# Fitting a minibinder to the helical face of an LprI domain

The site poses a problem of mixed chemistry: a helical surface rich in alanine, with little to grip, lies between a cluster of lysines and arginines and a few glutamates. A binder has to cover the nonpolar stretch while accommodating the charges around it. The target is the lysozyme inhibitor LprI N-terminal domain-containing protein from the Solemya pervernicosa gill symbiont, possibly just one domain of it.

Target sequence: MVSDYDARLAQEINEVSKEVDVFYGGLIETKESDRMYSKYKDKYIQIEVDIRSLLVQNKKRPLNSESSNVIEKTLNKWLKYKKAHSDTNAYKTGLAKIHRTRFTRHFSAMTAAEEAKKLTQKTN

Starting minibinder, 91 residues: DDEEEEEFIKALARLLSKHFGVDESFFEAFVKAGDKDDDKLVIMLATMFRAQFGDGGDDDDDDDDDEIYKYLIRELIRIIREYIRRKKKKQ

This is the structural model for those sequences.
């Protein structure tokens, strides 16, 4: 059994994915010596709130434990990388590119799972 | 009808190609090979995703990425099973 397709949730997943991609794009374009954590603190908080909102919305739907687990893993990884940035007050380009790709995979999994539900509903 | 099943598999292949860069023909072959046996389908999908994502980024965070694959695969299997269930009711 799977939950029904939720177009609002799918749109929000895409929006948060773009926010994370913009975050890393801006970070990578910034000189490494200028990536002190304080410059990004508000952006980290904004994206954390948006990921938590995805998690809360997804948990309200029945039969969504797998998607909730994916969102929860994504939130934990965001918080882990935020803490690492705060602790070291730095973010090297090579590591930022790796982390950007990991988040792309996380959000792609969320989006693919939600959009795939659409395919089962077209046969009704 | 076999045409409806083929269209579903192709739509799913396009979706996965769009998000993960998977070759549509390769994915279609995998799903068709396993579509009558849920356990075989799980193994084939897991193998496909592991080949596409698991080997290139194996550092200290890759355990979380493996869990994302597992969750995606389980969700896709549920979706495929729901499609098959609805098709049986349609007869």

All structures and effects described here are computed, and none has been checked by experiment. Every change is made in the binder, and each variant is compared with the reference, the best design up to that point. Changes carry forward only when a variant becomes the reference.

## 1. Arg86 to Lys

Arg86, late in the binder's fourth helix, hydrogen-bonds to the backbone of target Thr120. With lysine in its place, the variant is predicted to bind about as tightly as the reference. Lysine keeps the charge but finds no steady partner, so the hydrogen bond appears dispensable.

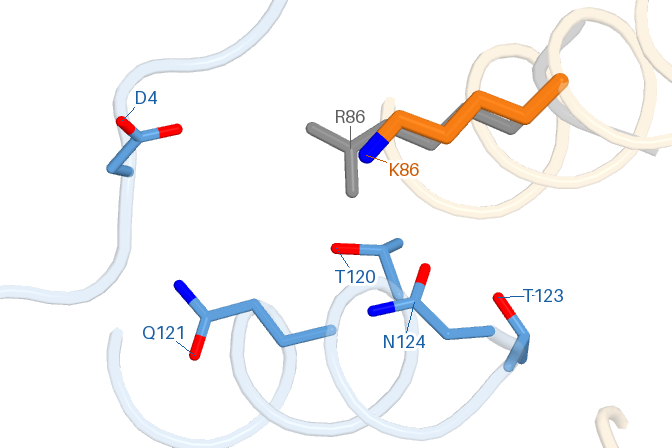
Arg86 to Lys near target Thr120 and Thr123, with the old side chain gray, the new one orange and target residues blue. Here and below, any dashes link polar atoms that lie close in one sampled model; a bond that most other predictions lack is treated as absent in the text.

## 2. Glu82 to Trp

Glu82, a turn earlier, only grazes target Thr120. With tryptophan, the modelled association seems to hold. The indole lies against Thr120, but covering this partly polar side chain apparently earns little.

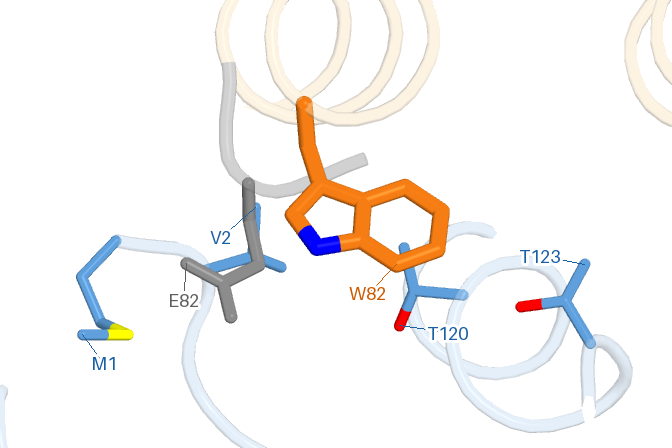
Glu82 to Trp, with target Met1, Val2, Thr120 and Thr123.

## 3. Phe20 to Gly, Ile68 to Leu and Arg74 to Tyr

Phe20, in the first helix, rests on target Ser108 and Ala112. In the fourth, Ile68 contacts target Val70, Lys73 and His106, and Arg74 pairs with target Glu66. Predicted affinity goes down. No reliable pose emerges, so losing the ring, reshaping the aliphatic contact and removing the charge all remain suspects.

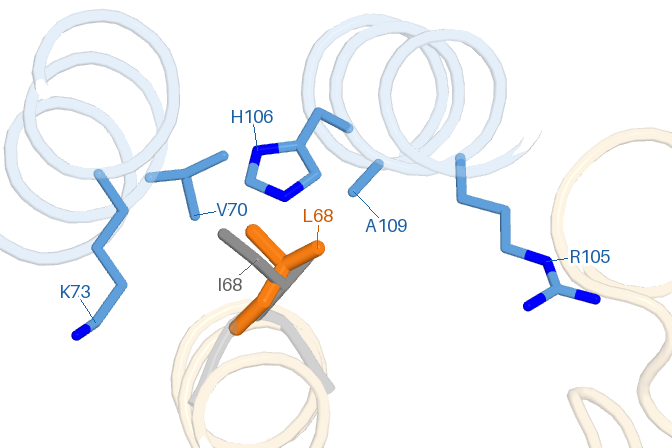
Ile68 to Leu, with target Val70, Lys73 and His106 among its neighbors.

## 4. Tyr71 to Trp

Tyr71, midway along the fourth helix, lies against target Asn69, Val70 and Lys73. The tryptophan variant is predicted to bind more tightly and becomes the reference. Its indole keeps Val70 and reaches target Glu66, Ser67, Ala109, Met110 and Ala113. The larger ring probably succeeds by spanning two target helices, where short alanine side chains leave room for it.

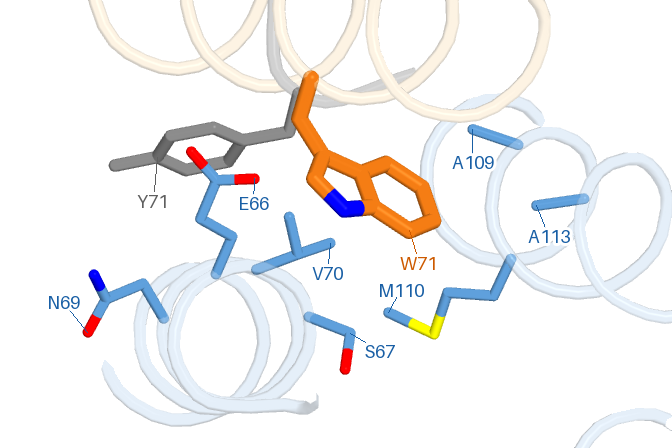
Tyr71 to Trp, with target residues including Ser67, Val70, Ala109, Met110 and Ala113.

## 5. Glu75 to Leu

A turn beyond Trp71, Glu75 forms a salt bridge with target Lys117. With leucine, the computed association deteriorates. Leucine touches target Ala113, but that small nonpolar contact probably fails to repay the lost charge pair.

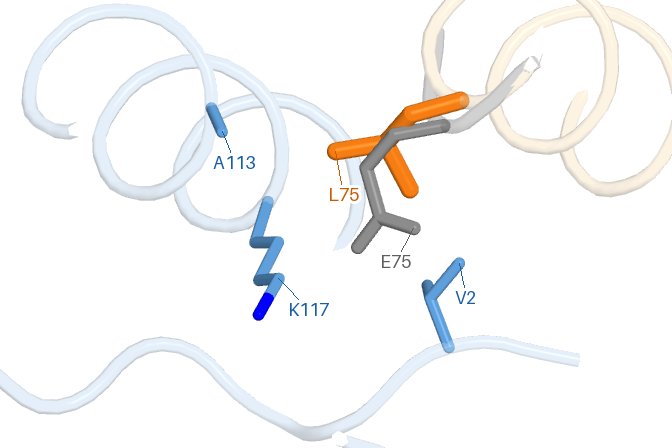
Glu75 to Leu, with target Val2, Ala113 and Lys117.

## 6. His19 to Lys, Trp71 to Ile and Ile79 to Asp

His19 sits on target Thr111 and Ala112 and hydrogen-bonds to Glu115. Trp71 spans the target helices, and Ile79 covers target Val2, Ala116 and Lys117. Predicted affinity falls sharply, and the model cannot place the binder with confidence. Shrinking the indole and putting a carboxylate against nonpolar surface are both plausible costs, though the changes cannot be separated.

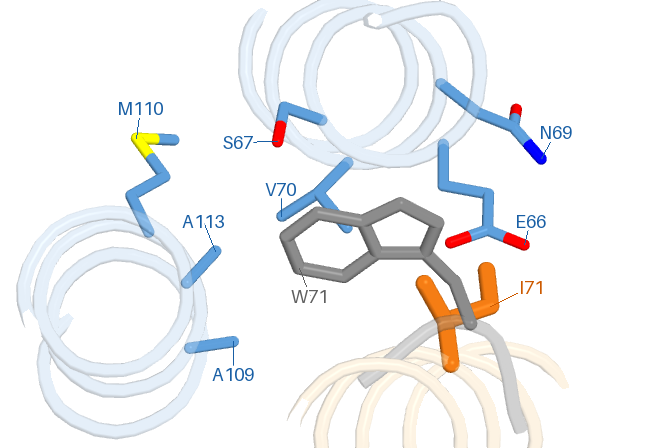
Trp71 to Ile, with target residues including Val70, Ala109, Met110 and Ala113.

## 7. Leu15 to Trp, Tyr69 to Lys and Arg86 to His

Leu15, in the first helix, contacts target Glu115 and Ala116. Tyr69 brushes target Arg105, and Arg86 now pairs with target Asp4. This combination is expected to bind far more loosely than the reference. With no trustworthy pose, the cause is conjecture: tryptophan may crowd the interface, or lysine may repel Arg105.

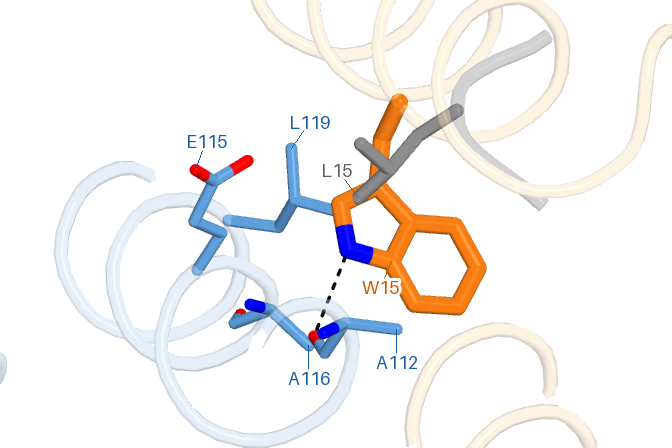
Leu15 to Trp, with target Ala112, Glu115, Ala116 and Leu119.

## 8. Leu12 to Phe

Leu12, also in the first helix, touches target Ala116 and Leu119. With phenylalanine, the predicted association improves greatly, and this becomes the reference. Oddly, the ring makes no steady target contact. Binder Phe8 and Ala11 leave target Leu119, and binder Tyr83 takes their place. The gain may therefore be indirect, through the way the binder's helices settle together.

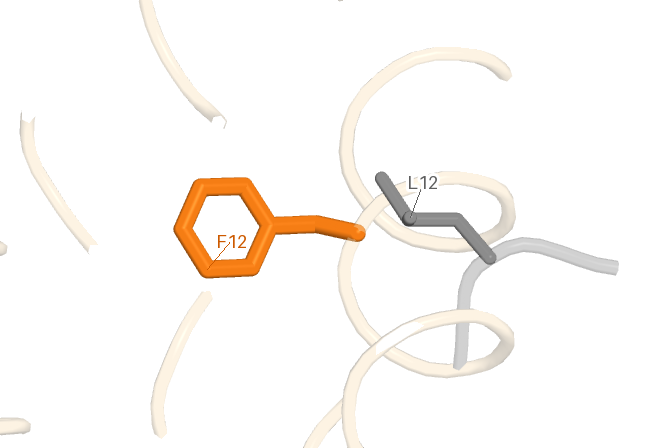
Leu12 to Phe, with the old binder laid onto the new pose and no target residue near enough to draw.

## 9. Arg86 to Gln

In this reference, Arg86 again hydrogen-bonds to the backbone of target Thr120. Predicted affinity for the glutamine variant stays about the same. Glutamine scarcely reaches Thr120, suggesting that neither the bond nor the positive charge matters much.

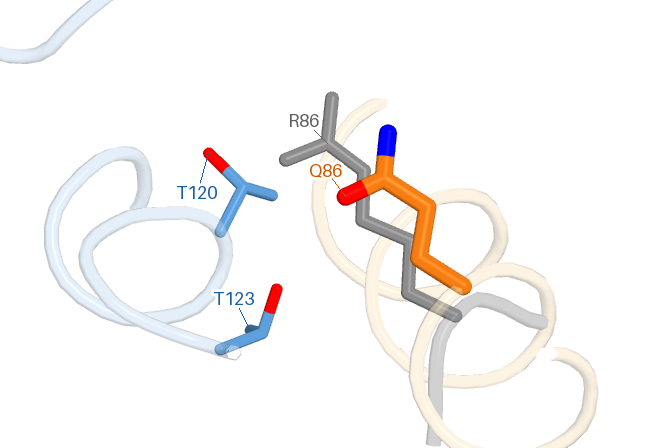
Arg86 to Gln, beside target Thr120 and Thr123.

## 10. Ser17 to Asn

Ser17, in the first helix, has no lasting contact with the target. The asparagine variant is predicted to be a much looser binder. Asparagine makes no steady contact either, so direct interactions do not explain this. Binder Phe8 and Ala11 return to target Leu119 as Tyr83 leaves, hinting that the arrangement seen with Phe12 is undone. Asparagine's poor fit to helices could contribute.

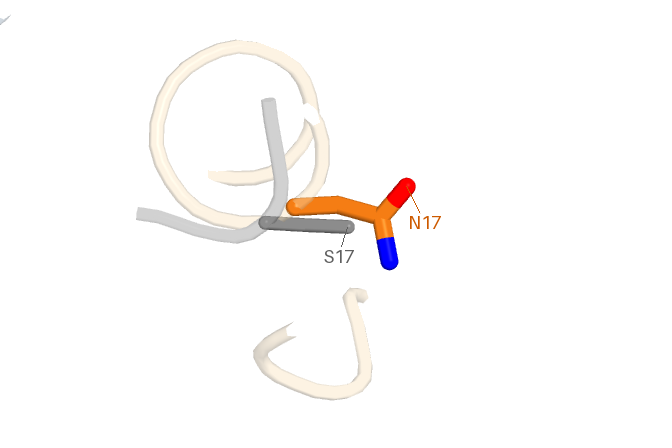
Ser17 to Asn, with no target residue close enough to show.

## 11. Phe8 to Ala, Gly56 to Asp and Arg86 to Gln

Neither Phe8 nor the loop residue Gly56 steadily touches the target, while Arg86 bonds to the backbone of target Thr120. With these changes, the modelled association deteriorates badly. Asp56 gains a salt bridge to target Arg105, but binder Asp55 loses its own to target Arg102. Since Gln86 is tolerated alone, lost internal packing at position 8 or a constrained loop is the likelier cause.

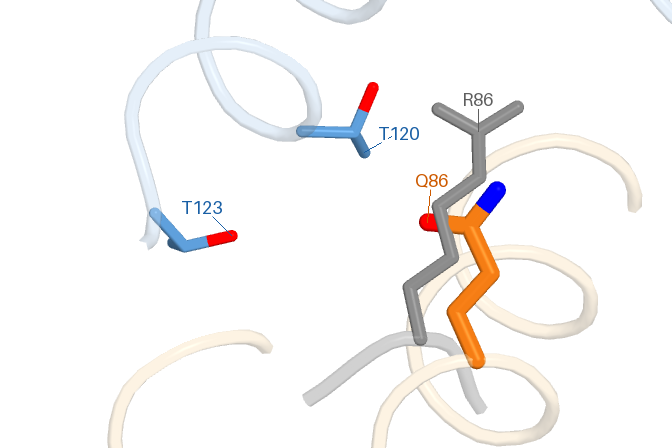
Arg86 to Gln, shown with target Thr120 and Thr123.

## 12. Leu15 to Ile, Asp62 to Glu and Glu82 to Gln

Leu15 rests on target Ala116, Asp62 pairs with target Arg102, and Glu82 contacts target Val2 and Thr120. Predicted affinity goes up, and all three changes enter the reference. Ile15 keeps Ala116, whereas Glu62 only skims Arg102 and Gln82 only skims target Met1 and Val2. These lighter contacts do not explain the gain, and no single change can claim it.

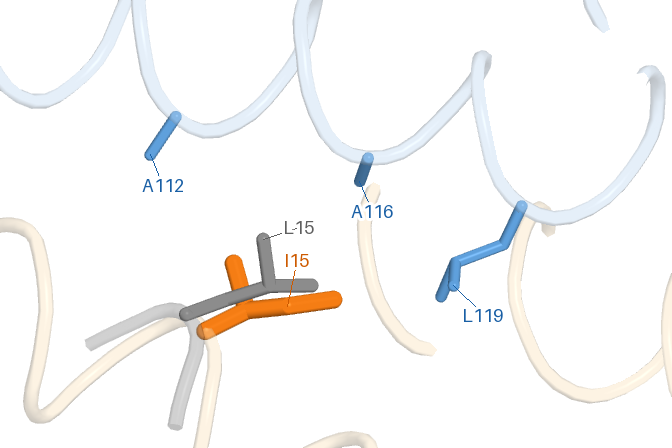
Leu15 to Ile, with target Ala112, Ala116 and Leu119.

## 13. Asp65 to Glu

Asp65, early in the fourth helix, forms salt bridges with target Arg102 and Arg105 and a hydrogen bond with His106. The glutamate variant is expected to bind more loosely. Of these links, only that to His106 survives. The extra methylene probably carries the carboxylate out of register with the arginines.

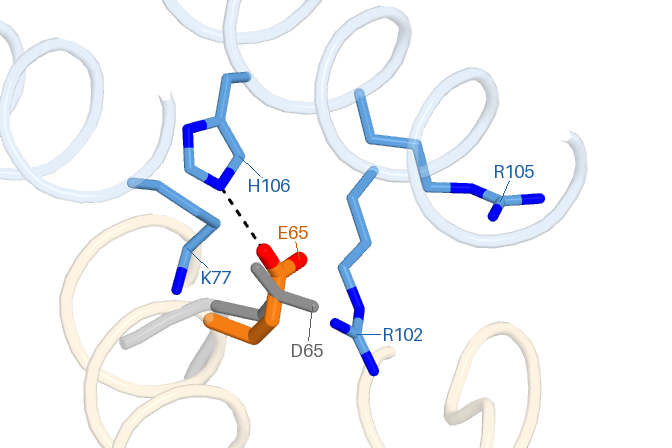
Asp65 to Glu, with target Lys77, Arg102, Arg105 and His106.

## 14. Asp61 to Glu, Tyr83 to Phe and Lys89 to Ala

Asp61 pairs with target Lys77, Lys80 and Arg102 and hydrogen-bonds to Tyr81. Binder Tyr83 lies across target Leu119, Thr120 and Thr123, while Lys89 has no steady partner. Together, the changes greatly weaken the computed association. Glu61 loses Lys77, and Phe83, lacking the hydroxyl, retains only a glancing touch on Thr120. Either loss could matter.

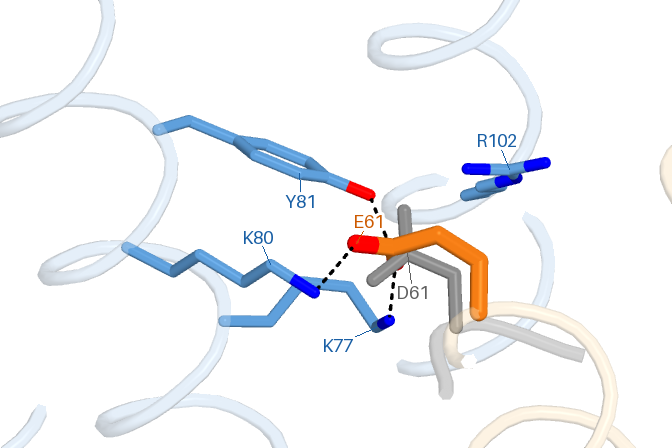
Asp61 to Glu, with target Lys77, Lys80, Tyr81 and Arg102.

## 15. His19 to Tyr, Asp61 to Glu and Ile79 to Val

His19 hydrogen-bonds to target Glu115, Asp61 sits in the target's basic cluster, and Ile79 covers target Val2, Ala116 and Lys117. Predicted affinity drops steeply. Val79 keeps the same partners, but Tyr19 loses the hydrogen bond and Glu61 again misses target Lys77. The repetition casts suspicion on Glu61, although it is never tried alone.

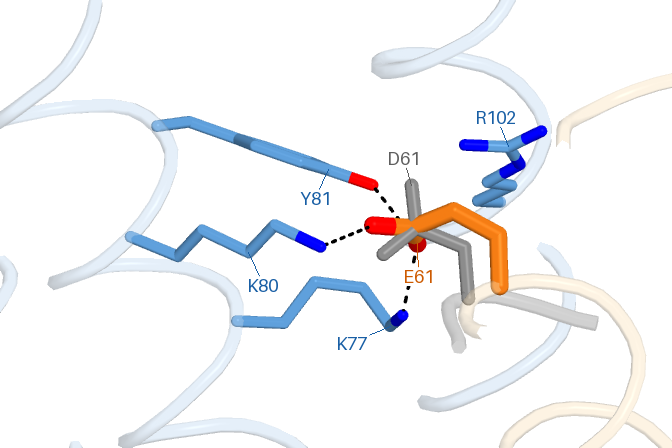
Asp61 to Glu, among target Lys77, Lys80, Tyr81 and Arg102.

## 16. Leu72 to Phe

Leu72, next to Trp71, sits on target Ala109 and Ala113. With phenylalanine, the variant is predicted to bind far more loosely, even though the ring also reaches target Ala112. The alanines offer a shallow surface here, and the extra bulk may prop the helices apart.

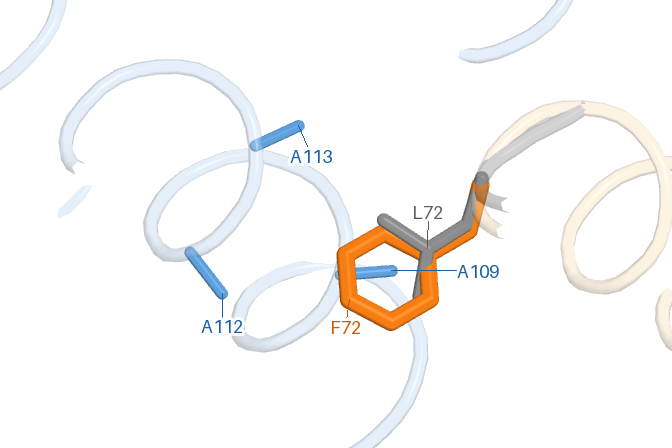
Leu72 to Phe, over target Ala109, Ala112 and Ala113.

## 17. Asp58 to Ser

Asp58, in the loop before the fourth helix, pairs with target Lys80. With serine, the predicted association seems to hold, and the reference stands. Serine hydrogen-bonds to the same lysine, so a neutral polar partner apparently suffices.

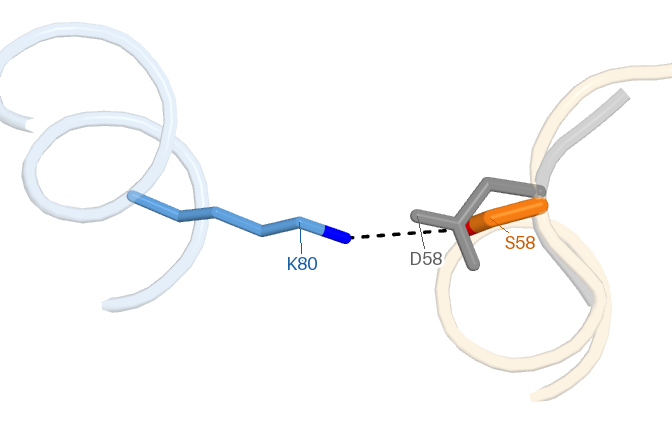
Asp58 to Ser, beside target Lys80.

## The resulting design

The best design is variant 12, which combines Leu12 to Phe, Leu15 to Ile, Asp62 to Glu, Tyr71 to Trp and Glu82 to Gln. It is predicted to bind far better than the start, with a confidently modelled interface.

Final sequence: DDEEEEEFIKAFARILSKHFGVDESFFEAFVKAGDKDDDKLVIMLATMFRAQFGDGGDDDDEDDDDEIYKWLIRELIRIIRQYIRRKKKKQ

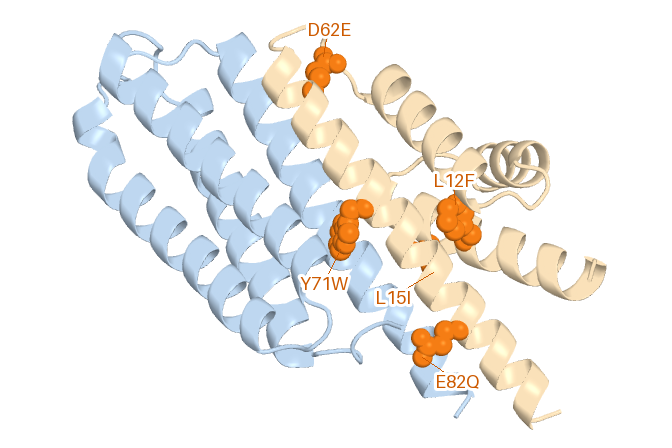
The final complex, target pale blue and binder pale orange, with side chains that differ from the start as orange spheres.

## What this target wants

The predictions favor nonpolar side chains sized to each spot. Tryptophan at binder position 71 spans target Val70, Ala109, Met110 and Ala113, while its neighbor at 72 does better as leucine than as phenylalanine. Ile15, Phe20, Ile68, Ile79 and Tyr83 extend the packing, and His19 adds a hydrogen bond to target Glu115, though none of these is tested alone.

At the basic cluster formed by target Lys77, Lys80, Arg102 and Arg105, the models prefer short carboxylates: aspartate at binder position 65, and probably at 61. Position 75 does better as glutamate than as leucine, whereas 58, 82 and 86 tolerate some substitution.

The predictions argue against lengthening the anchoring aspartates or adding bulk merely to gain contacts. They also favor Phe12 and Ser17 in the binder's first helix, which make no steady target contact but may set how the whole binder sits.